User: The target is a DUF1801 domain-containing protein from Roseibium: MDQEATADRQPYAEMPDPVQPVADYLSGCPAAVRKGLMDLRALGYQVAGEDARIGPLHETLKWGEPSYLTDVTRSGTTLRLAAKKTMPDTYGLFFNCRTSIAERVTDLYPNTFVFDGKRGLLFSAGRELPVEEVKACISLVLTYRLGGLF
The starting minibinder is: QRIDLSKLNDVEADDLLERIARRRGMTEEEFKAFLKRNYGIDLDEISPVEMLYENPELVYRLMQ

Modelled complex:
Amino acid sequence: MDQEATADRQPYAEMPDPVQPVADYLSGCPAAVRKGLMDLRALGYQVAGEDARIGPLHETLKWGEPSYLTDVTRSGTTLRLAAKKTMPDTYGLFFNCRTSIAERVTDLYPNTFVFDGKRGLLFSAGRELPVEEVKACISLVLTYRLGGLF
Amino acid sequence: QRIDLSKLNDVEADDLLERIARRRGMTEEEFKAFLKRNYGIDLDEISPVEMLYENPELVYRLMQ
């Protein structure tokens, strides 16, 4: 009755706890912002679990912000999840401003999101996320290198 | 011959900026404060990789 013989766990039920630096970051956020960031984080792991091209995410803190890298598969560009400290009760998901992600998101969802220029999407704490649309955006980030030239 | 900063990916850009901060004897937090105080660059508004892409001559100078 070894552990490998009973490994039938559900991917979404086994989302990892945040690494300690990210846990510390989240504990420093106001509660509504923290919940929003935790919800985005869960969607990130859900997208990665649903698309084998992405593989495992490397969670770390880069320049003080939770960051998610596809450094095993190299399928995408870095996903960052952070409070927008210069705006009240605001958080977001962020990505390299040199990518085409913001333009592609606008084409797919012209009326869904508030943008932070070309570098991210902003959300108000305490409001429901448009889950399927957010997952699509996360997928564009985490698979960006697979389709960047097409 | 200079490194072409426009060709760095996210990981390479972060690594370069971390090296610059260390060479100057600064933590990441100290380097963020340094950039804001001396150049008006607020890393709470733009990512480190954006700073590198949009301010290449500053980055080259900081590498010296």
């Amino acid at each position: 009755m070894d552990q490998e013989a009973t490994a039938d766990r559900q991917p979404y039920a086994e989302m990892p706890d945040p690494v300690q630096p990210v846990a510390d970051y989240l504990s420093g956020c106001p509660a509504a912002v923290r919940k929003g960031l935790m919800d985005l984080r869960a969607l990130g792991y859900q997208v990665a679990g649903e698309d084998a091209r992405i593989g495992p995410l490397h969670e770390t803190l880069k320049w003080g912000e939770p960051s998610y890298l596809t450094d095993v598969t190299r399928s995408g560009t870095t996903l960052r999840l952070a409070a927008k400290k210069t705006m009240p009760d605001t958080y977001g998901l962020f990505f390299n401003c040199r990518t085409s992600i913001a333009e592609r998101v606008t084409d797919l969802y012209p009326n869904t999101f508030v943008f932070d220029g070309k570098r991210g999407l902003l959300f108000s704490a305490g409001r429901e996320l448009p889950v399927e649309e957010v997952k699509a955006c996360i997928s564009l980030v985490l698979t960006y290198r697979l389709g960047g030239l097409f | 011959q200079r490194i072409d900063l426009s060709k760095l990916n996210d990981v390479e850009a972060d690594d370069l900026l971390e090296r610059i901060a260390r060479r100057r004897g600064m933590t990441e937090e100290e380097f963020k404060a340094f950039l804001k105080r001396n150049y008006g660059i607020d890393l709470d508004e733009i990512s480190p990789v954006e700073m590198l892409y949009e301010n290449p001559e500053l980055v080259y100078r900081l590498m010296q």
Where do they meet?

Model: Mostly at the target's loops. Binder L17, F31, L43 and P48 surround target W63, while binder E18, E45 and E50 form salt bridges with target K62, K84 and R119, respectively. All structures and binding effects here, however plausible, are computed rather than measured.

User: Taking the best design so far as the baseline, what do mutations E28Q, I46A and E50M do?

Model: They are predicted to weaken binding. In the baseline, binder E28 on helix 2 hydrogen-bonds to target W63's backbone, E50 on helix 3 pairs with target R119, and loop residue I46 grazes that arginine. Losing the charge pair may matter, but the variant cannot be placed reliably.

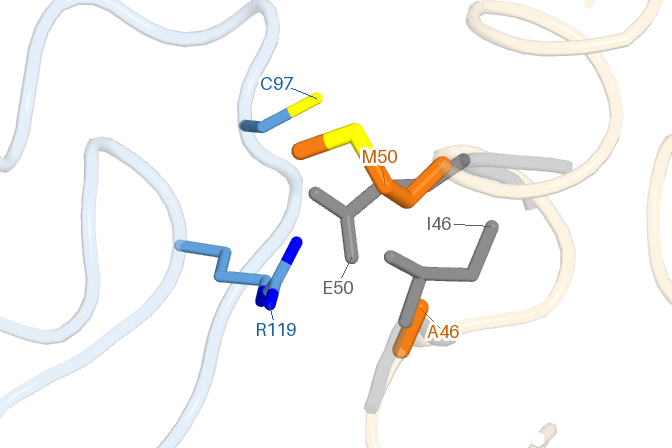
E50M and I46A near target C97 and R119, with old side chains gray, new ones orange and target residues blue. Throughout, dashed lines are the polar contacts of just the one model drawn; the text counts only contacts that most of the models share.

User: What about D10N, D42S and E45A?

Model: This variant is predicted to destabilize the complex. Binder D10 on helix 1 hydrogen-bonds to target T77 and T78. In the binder's loop, E45 engages target K84 and T86, while D42 has no lasting partner. The new contacts are uncertain, though alanine cannot keep a salt bridge.

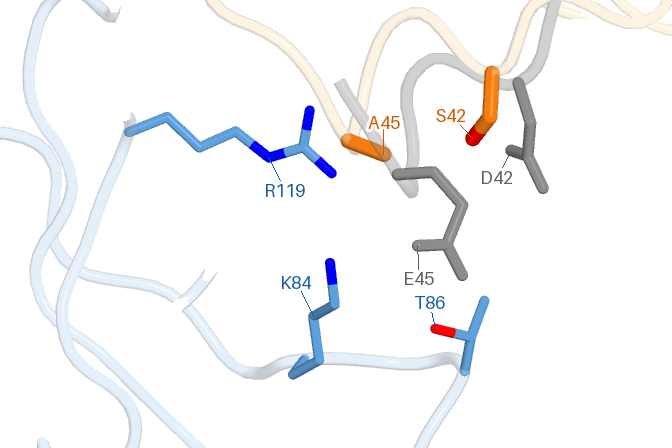
E45A and D42S overlaid on the earlier pose, with target K84, T86 and R119.

User: And D44K with Y53E?

Model: Weaker binding is predicted, with no dependable pose. Binder D44 lies near target E65, so lysine could ease repulsion. Any benefit may be outweighed by removing helix 3's Y53, which hydrogen-bonds to target N96 and rests against R98.

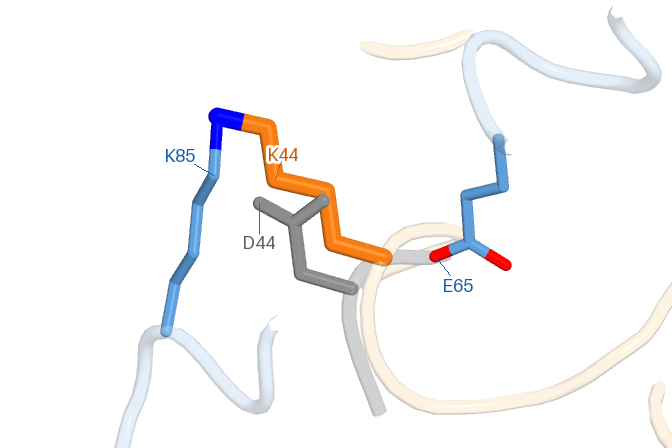
D44K beside target E65 and K85.

User: How do L17Y and P48W fare?

Model: The pair is predicted to destabilize the complex. Binder L17 on helix 1 and P48 on helix 3 both lie against target W63. Bulky aromatics might crowd that tryptophan, although their placement is unresolved.

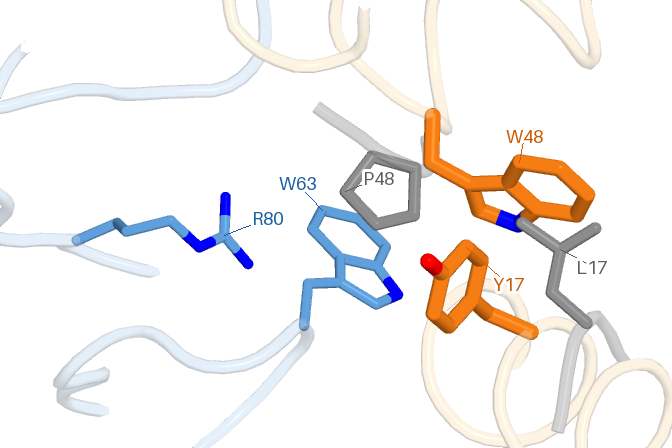
P48W and L17Y with target W63 and R80.

User: What happens with D10H, F31R and E50M?

Model: Binding is predicted to weaken. The mutations alter the partner of target T77 and T78, replace helix 2's aromatic contact with target W63 by a charge, and remove the acid facing target R119. Any could hurt, and no trustworthy pose emerges.

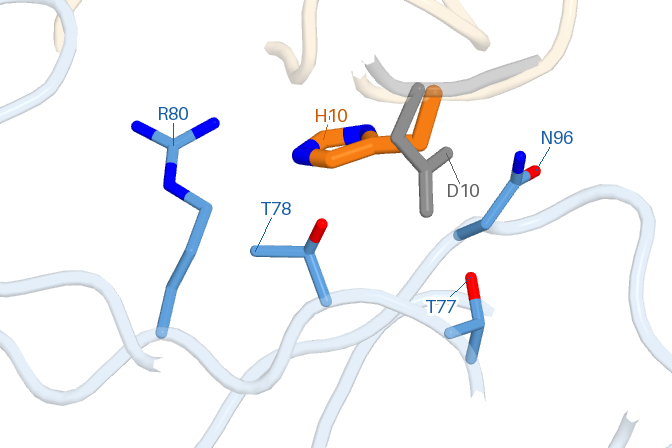
D10H overlaid on the earlier pose, with target T77, T78, R80 and N96.

User: And E18K, E45L and Y53W?

Model: A less stable complex is predicted, its geometry unclear. Binder E18 on helix 1 pairs with target K62, so reversing its charge plausibly brings repulsion. Leucine also cannot bridge to target K84, and tryptophan may disturb the hydrogen bond to target N96.

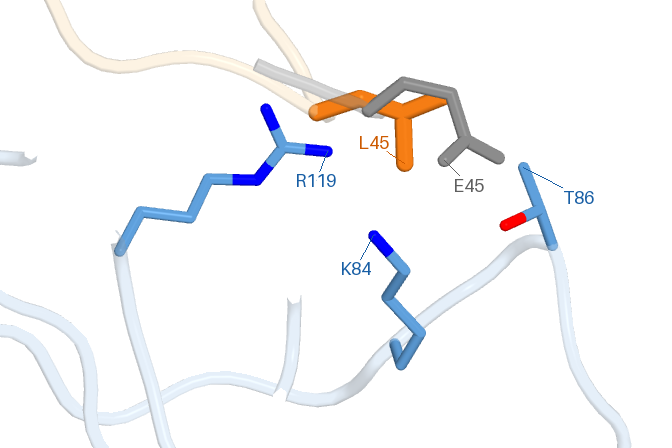
E45L overlaid on the earlier pose, with target K84, T86 and R119.

User: What of D10N, D14F and S47W?

Model: These are predicted to weaken binding. Binder D14 only brushes target K62 and W63, as loop residue S47 does target R80. With the new arrangement unknown, the added bulk cannot be separated from neutralizing binder D10.

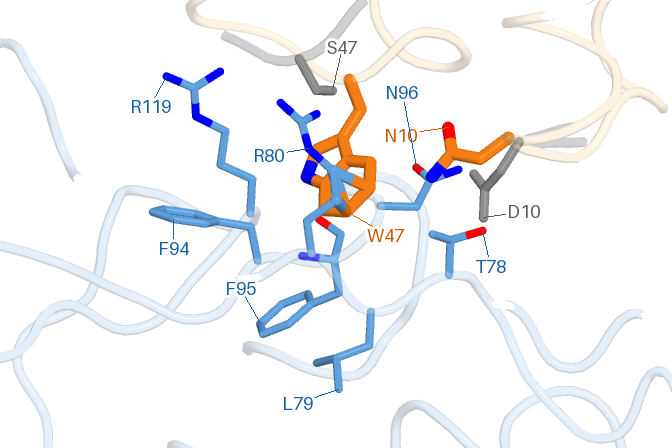
S47W and D10N among target T78, R80, F94 and N96.

User: What do E28A and D42Y do?

Model: Together they are predicted to destabilize the complex. Binder D42 has no persistent contact, whereas E28 lies against target W63 and bonds to its backbone. Alanine cannot supply that bond, a possible cause, though there is no reliable pose to check.

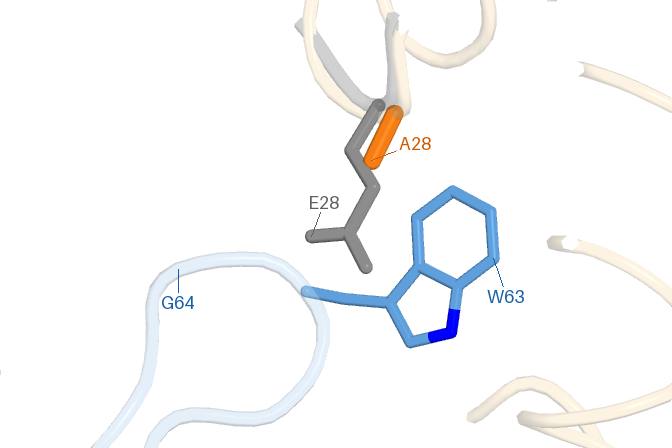
E28A overlaid on the earlier pose, with target W63 and G64.

User: How about N9D, S47Y and Y53H?

Model: This variant is predicted to strengthen binding and becomes the baseline. In the binder's first loop, D9 turns a glancing contact with target R145 into a salt bridge. Binder Y47 reaches farther than serine, hydrogen-bonding to target E65 and lying against R80 and F94. Binder H53 hydrogen-bonds to target R98 instead of N96, and binder D10 gains a bridge to target R80. Better charge pairing and fuller packing may both contribute.

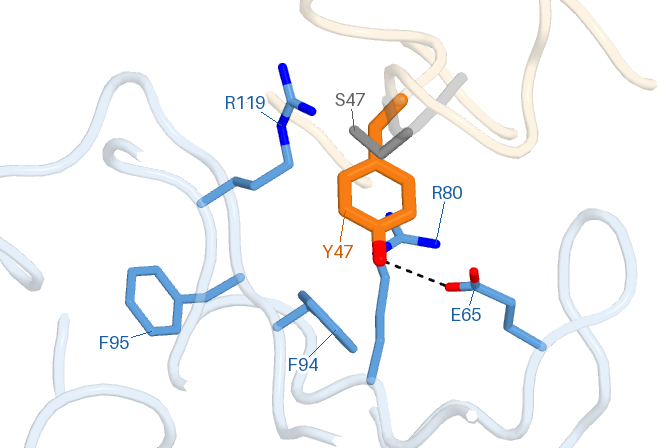
S47Y with target E65, R80 and F94.

User: What do D15E, E45Y and I46E do from there?

Model: They are predicted to weaken binding greatly. In this baseline, binder D15 and I46 just skim target K62 and R119, respectively, and binder E45 bonds to R119 through its own backbone. These light contacts do not explain so large an effect, and the variant's pose is uncertain.

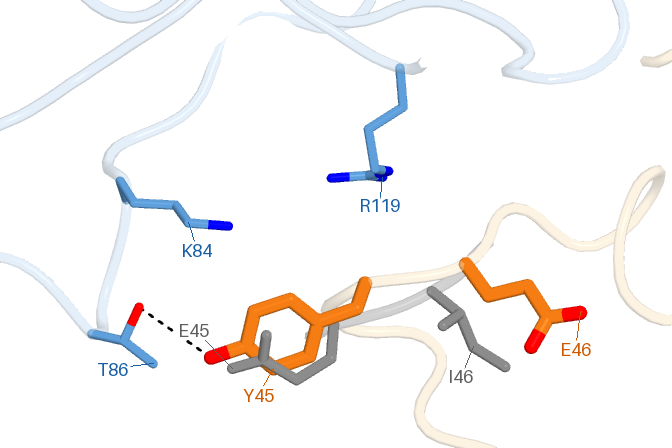
E45Y and I46E near target K84, T86 and R119.

User: And R19E with Y47Q?

Model: The pair is predicted to stabilize the complex and is carried forward. Binder Q47 trades tyrosine's contacts for hydrogen bonds to the backbone of target F95 and C97, a role suited to an amide that both donates and accepts. Binder D14 gains a hydrogen bond to target W63 and binder V49 meets target R98, while D10 loses its bridge to target R80. Position 19 on helix 1 has no regular partner either way, but its charge reversal might suit this basic site.

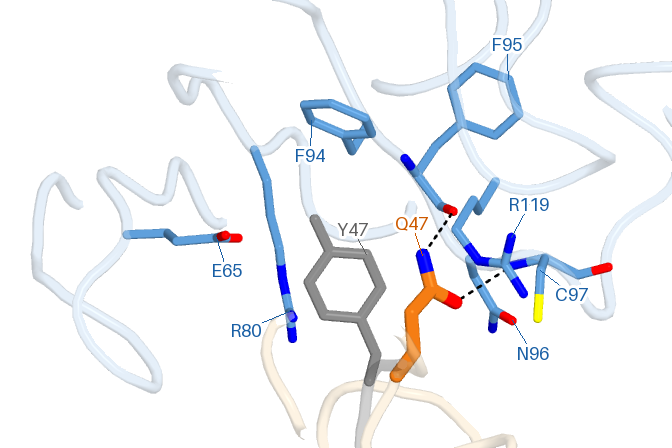
Y47Q with target E65, R80, F95 and C97.

User: What about D10N, E18Y and E29P?

Model: Much weaker binding is predicted, with no credible placement. The binder loses the acids facing target T77, T78 and K62. Binder E29 hardly reaches target W63 and G64, but proline there could distort helix 2.

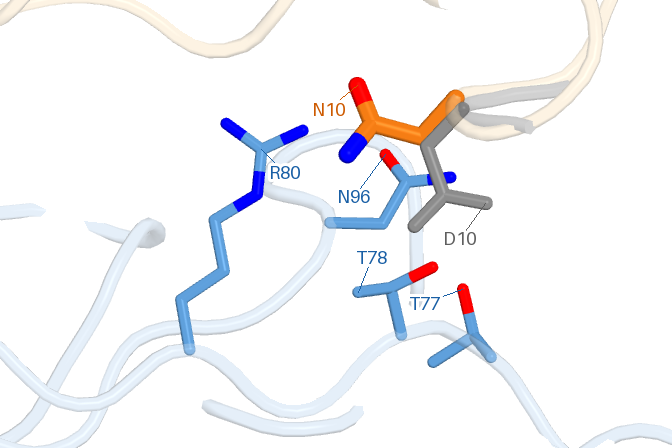
D10N overlaid on the earlier pose, with target T77, T78 and N96.

User: And K32W, D44R and H53V?

Model: These are predicted to strengthen binding, giving a new baseline. Binder R44 gives up aspartate's salt bridge to target K85, but lies against target E65 and hydrogen-bonds to W63's backbone. Binder W32 loses lysine's contacts with target W63, along with its positive charge near K85. Relief of repulsion at both positions may help. Binder V53 still touches target R98, without histidine's hydrogen bond, while binder S6 and E28 gain hydrogen bonds to target R98 and G64, respectively.

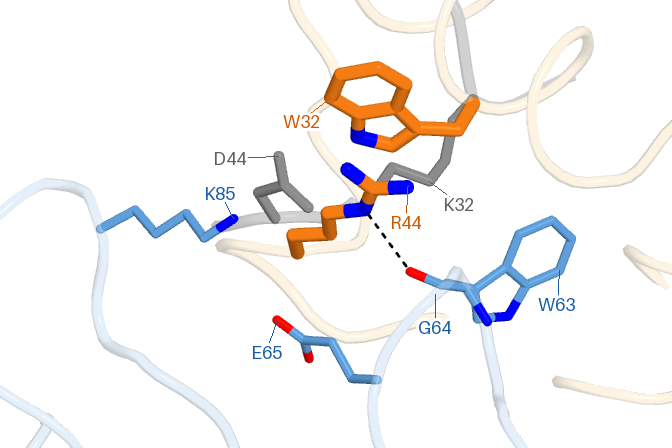
D44R and K32W near target W63, G64, E65 and K85.

User: How do R44S, V49A and V53L fare?

Model: They are predicted to destabilize the complex severely. The new contacts are unresolved, but serine is probably too short to reach target W63's backbone, and alanine offers less surface to target N96 and R98. Leucine might also fit differently against R98.

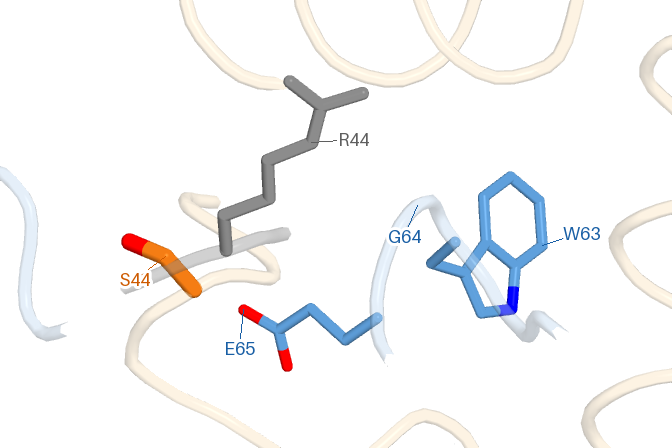
R44S with target W63, G64 and E65.

User: What of L17M, Q47I and P48Q?

Model: Binding is predicted to weaken sharply, and the pose is in doubt. Isoleucine cannot reproduce glutamine's hydrogen bonds to target F95 and C97, while the other mutations may disrupt the nonpolar cradle around target W63.

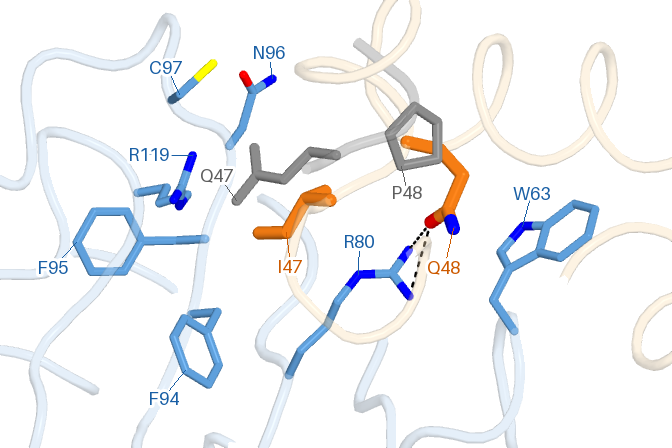
Q47I and P48Q near target W63, F95 and C97.

User: And V11Y, L17M and L43Y?

Model: A far less stable complex is predicted. On helix 1, Y11 improves on valine's faint touch, meeting target L69 and D71 and bonding to T70's backbone. Binder M17 stays against target W63, and binder W32 joins it. However, loop residue Y43 scarcely reaches W63, and binder D14, E18 and R44 lose interactions with it. The added contacts apparently cannot repay a disturbed fit around this tryptophan.

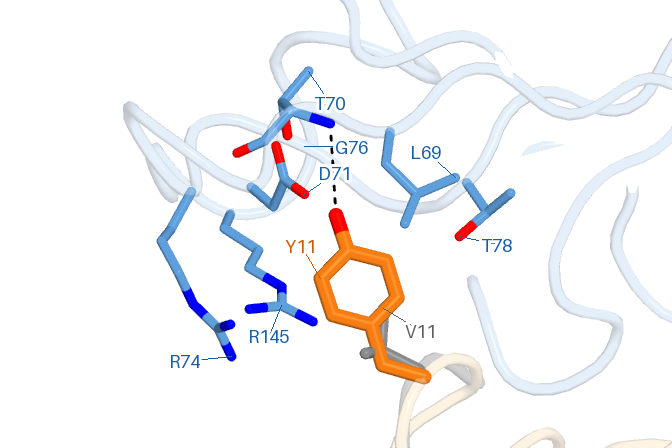
V11Y with target L69, T70 and D71.

User: Which design is best overall?

Model: The one carrying N9D, R19E, K32W, D44R, S47Q and Y53V. It is predicted to bind far more strongly than the start, with a confidently modelled interface: QRIDLSKLDDVEADDLLEEIARRRGMTEEEFWAFLKRNYGIDLREIQPVEMLVENPELVYRLMQ

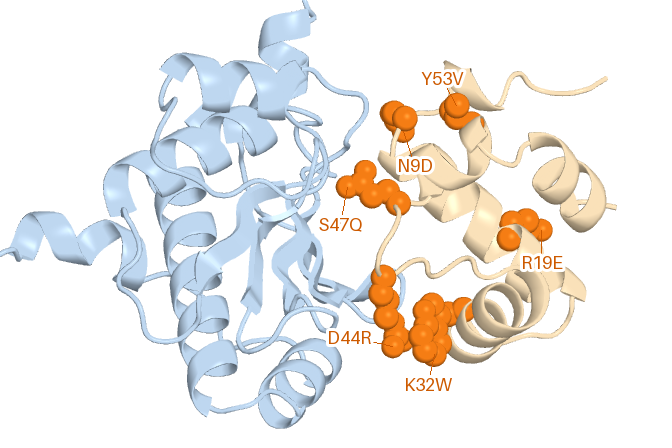
The final complex, target pale blue and binder pale orange, with side chains that differ from the start as orange spheres.

User: What does this target want from a binder?

Model: The predictions favor a snug nonpolar cradle for target W63, formed by binder L17, F31, L43 and P48. Around it, they favor acids at binder 9, 14, 18, 45 and 50, facing target R145, R80, K62, K84 and R119, respectively. Binder D10, E28, R44 and Q47 supply polar side chains that bond to the target's backbone, while valines 49 and 53 rest against target R98.

They disfavor enlarging or polarizing the cradle, removing engaged acids, and shortening binder R44 and V49. Because the mutations come in groups, each single-position preference remains an inference.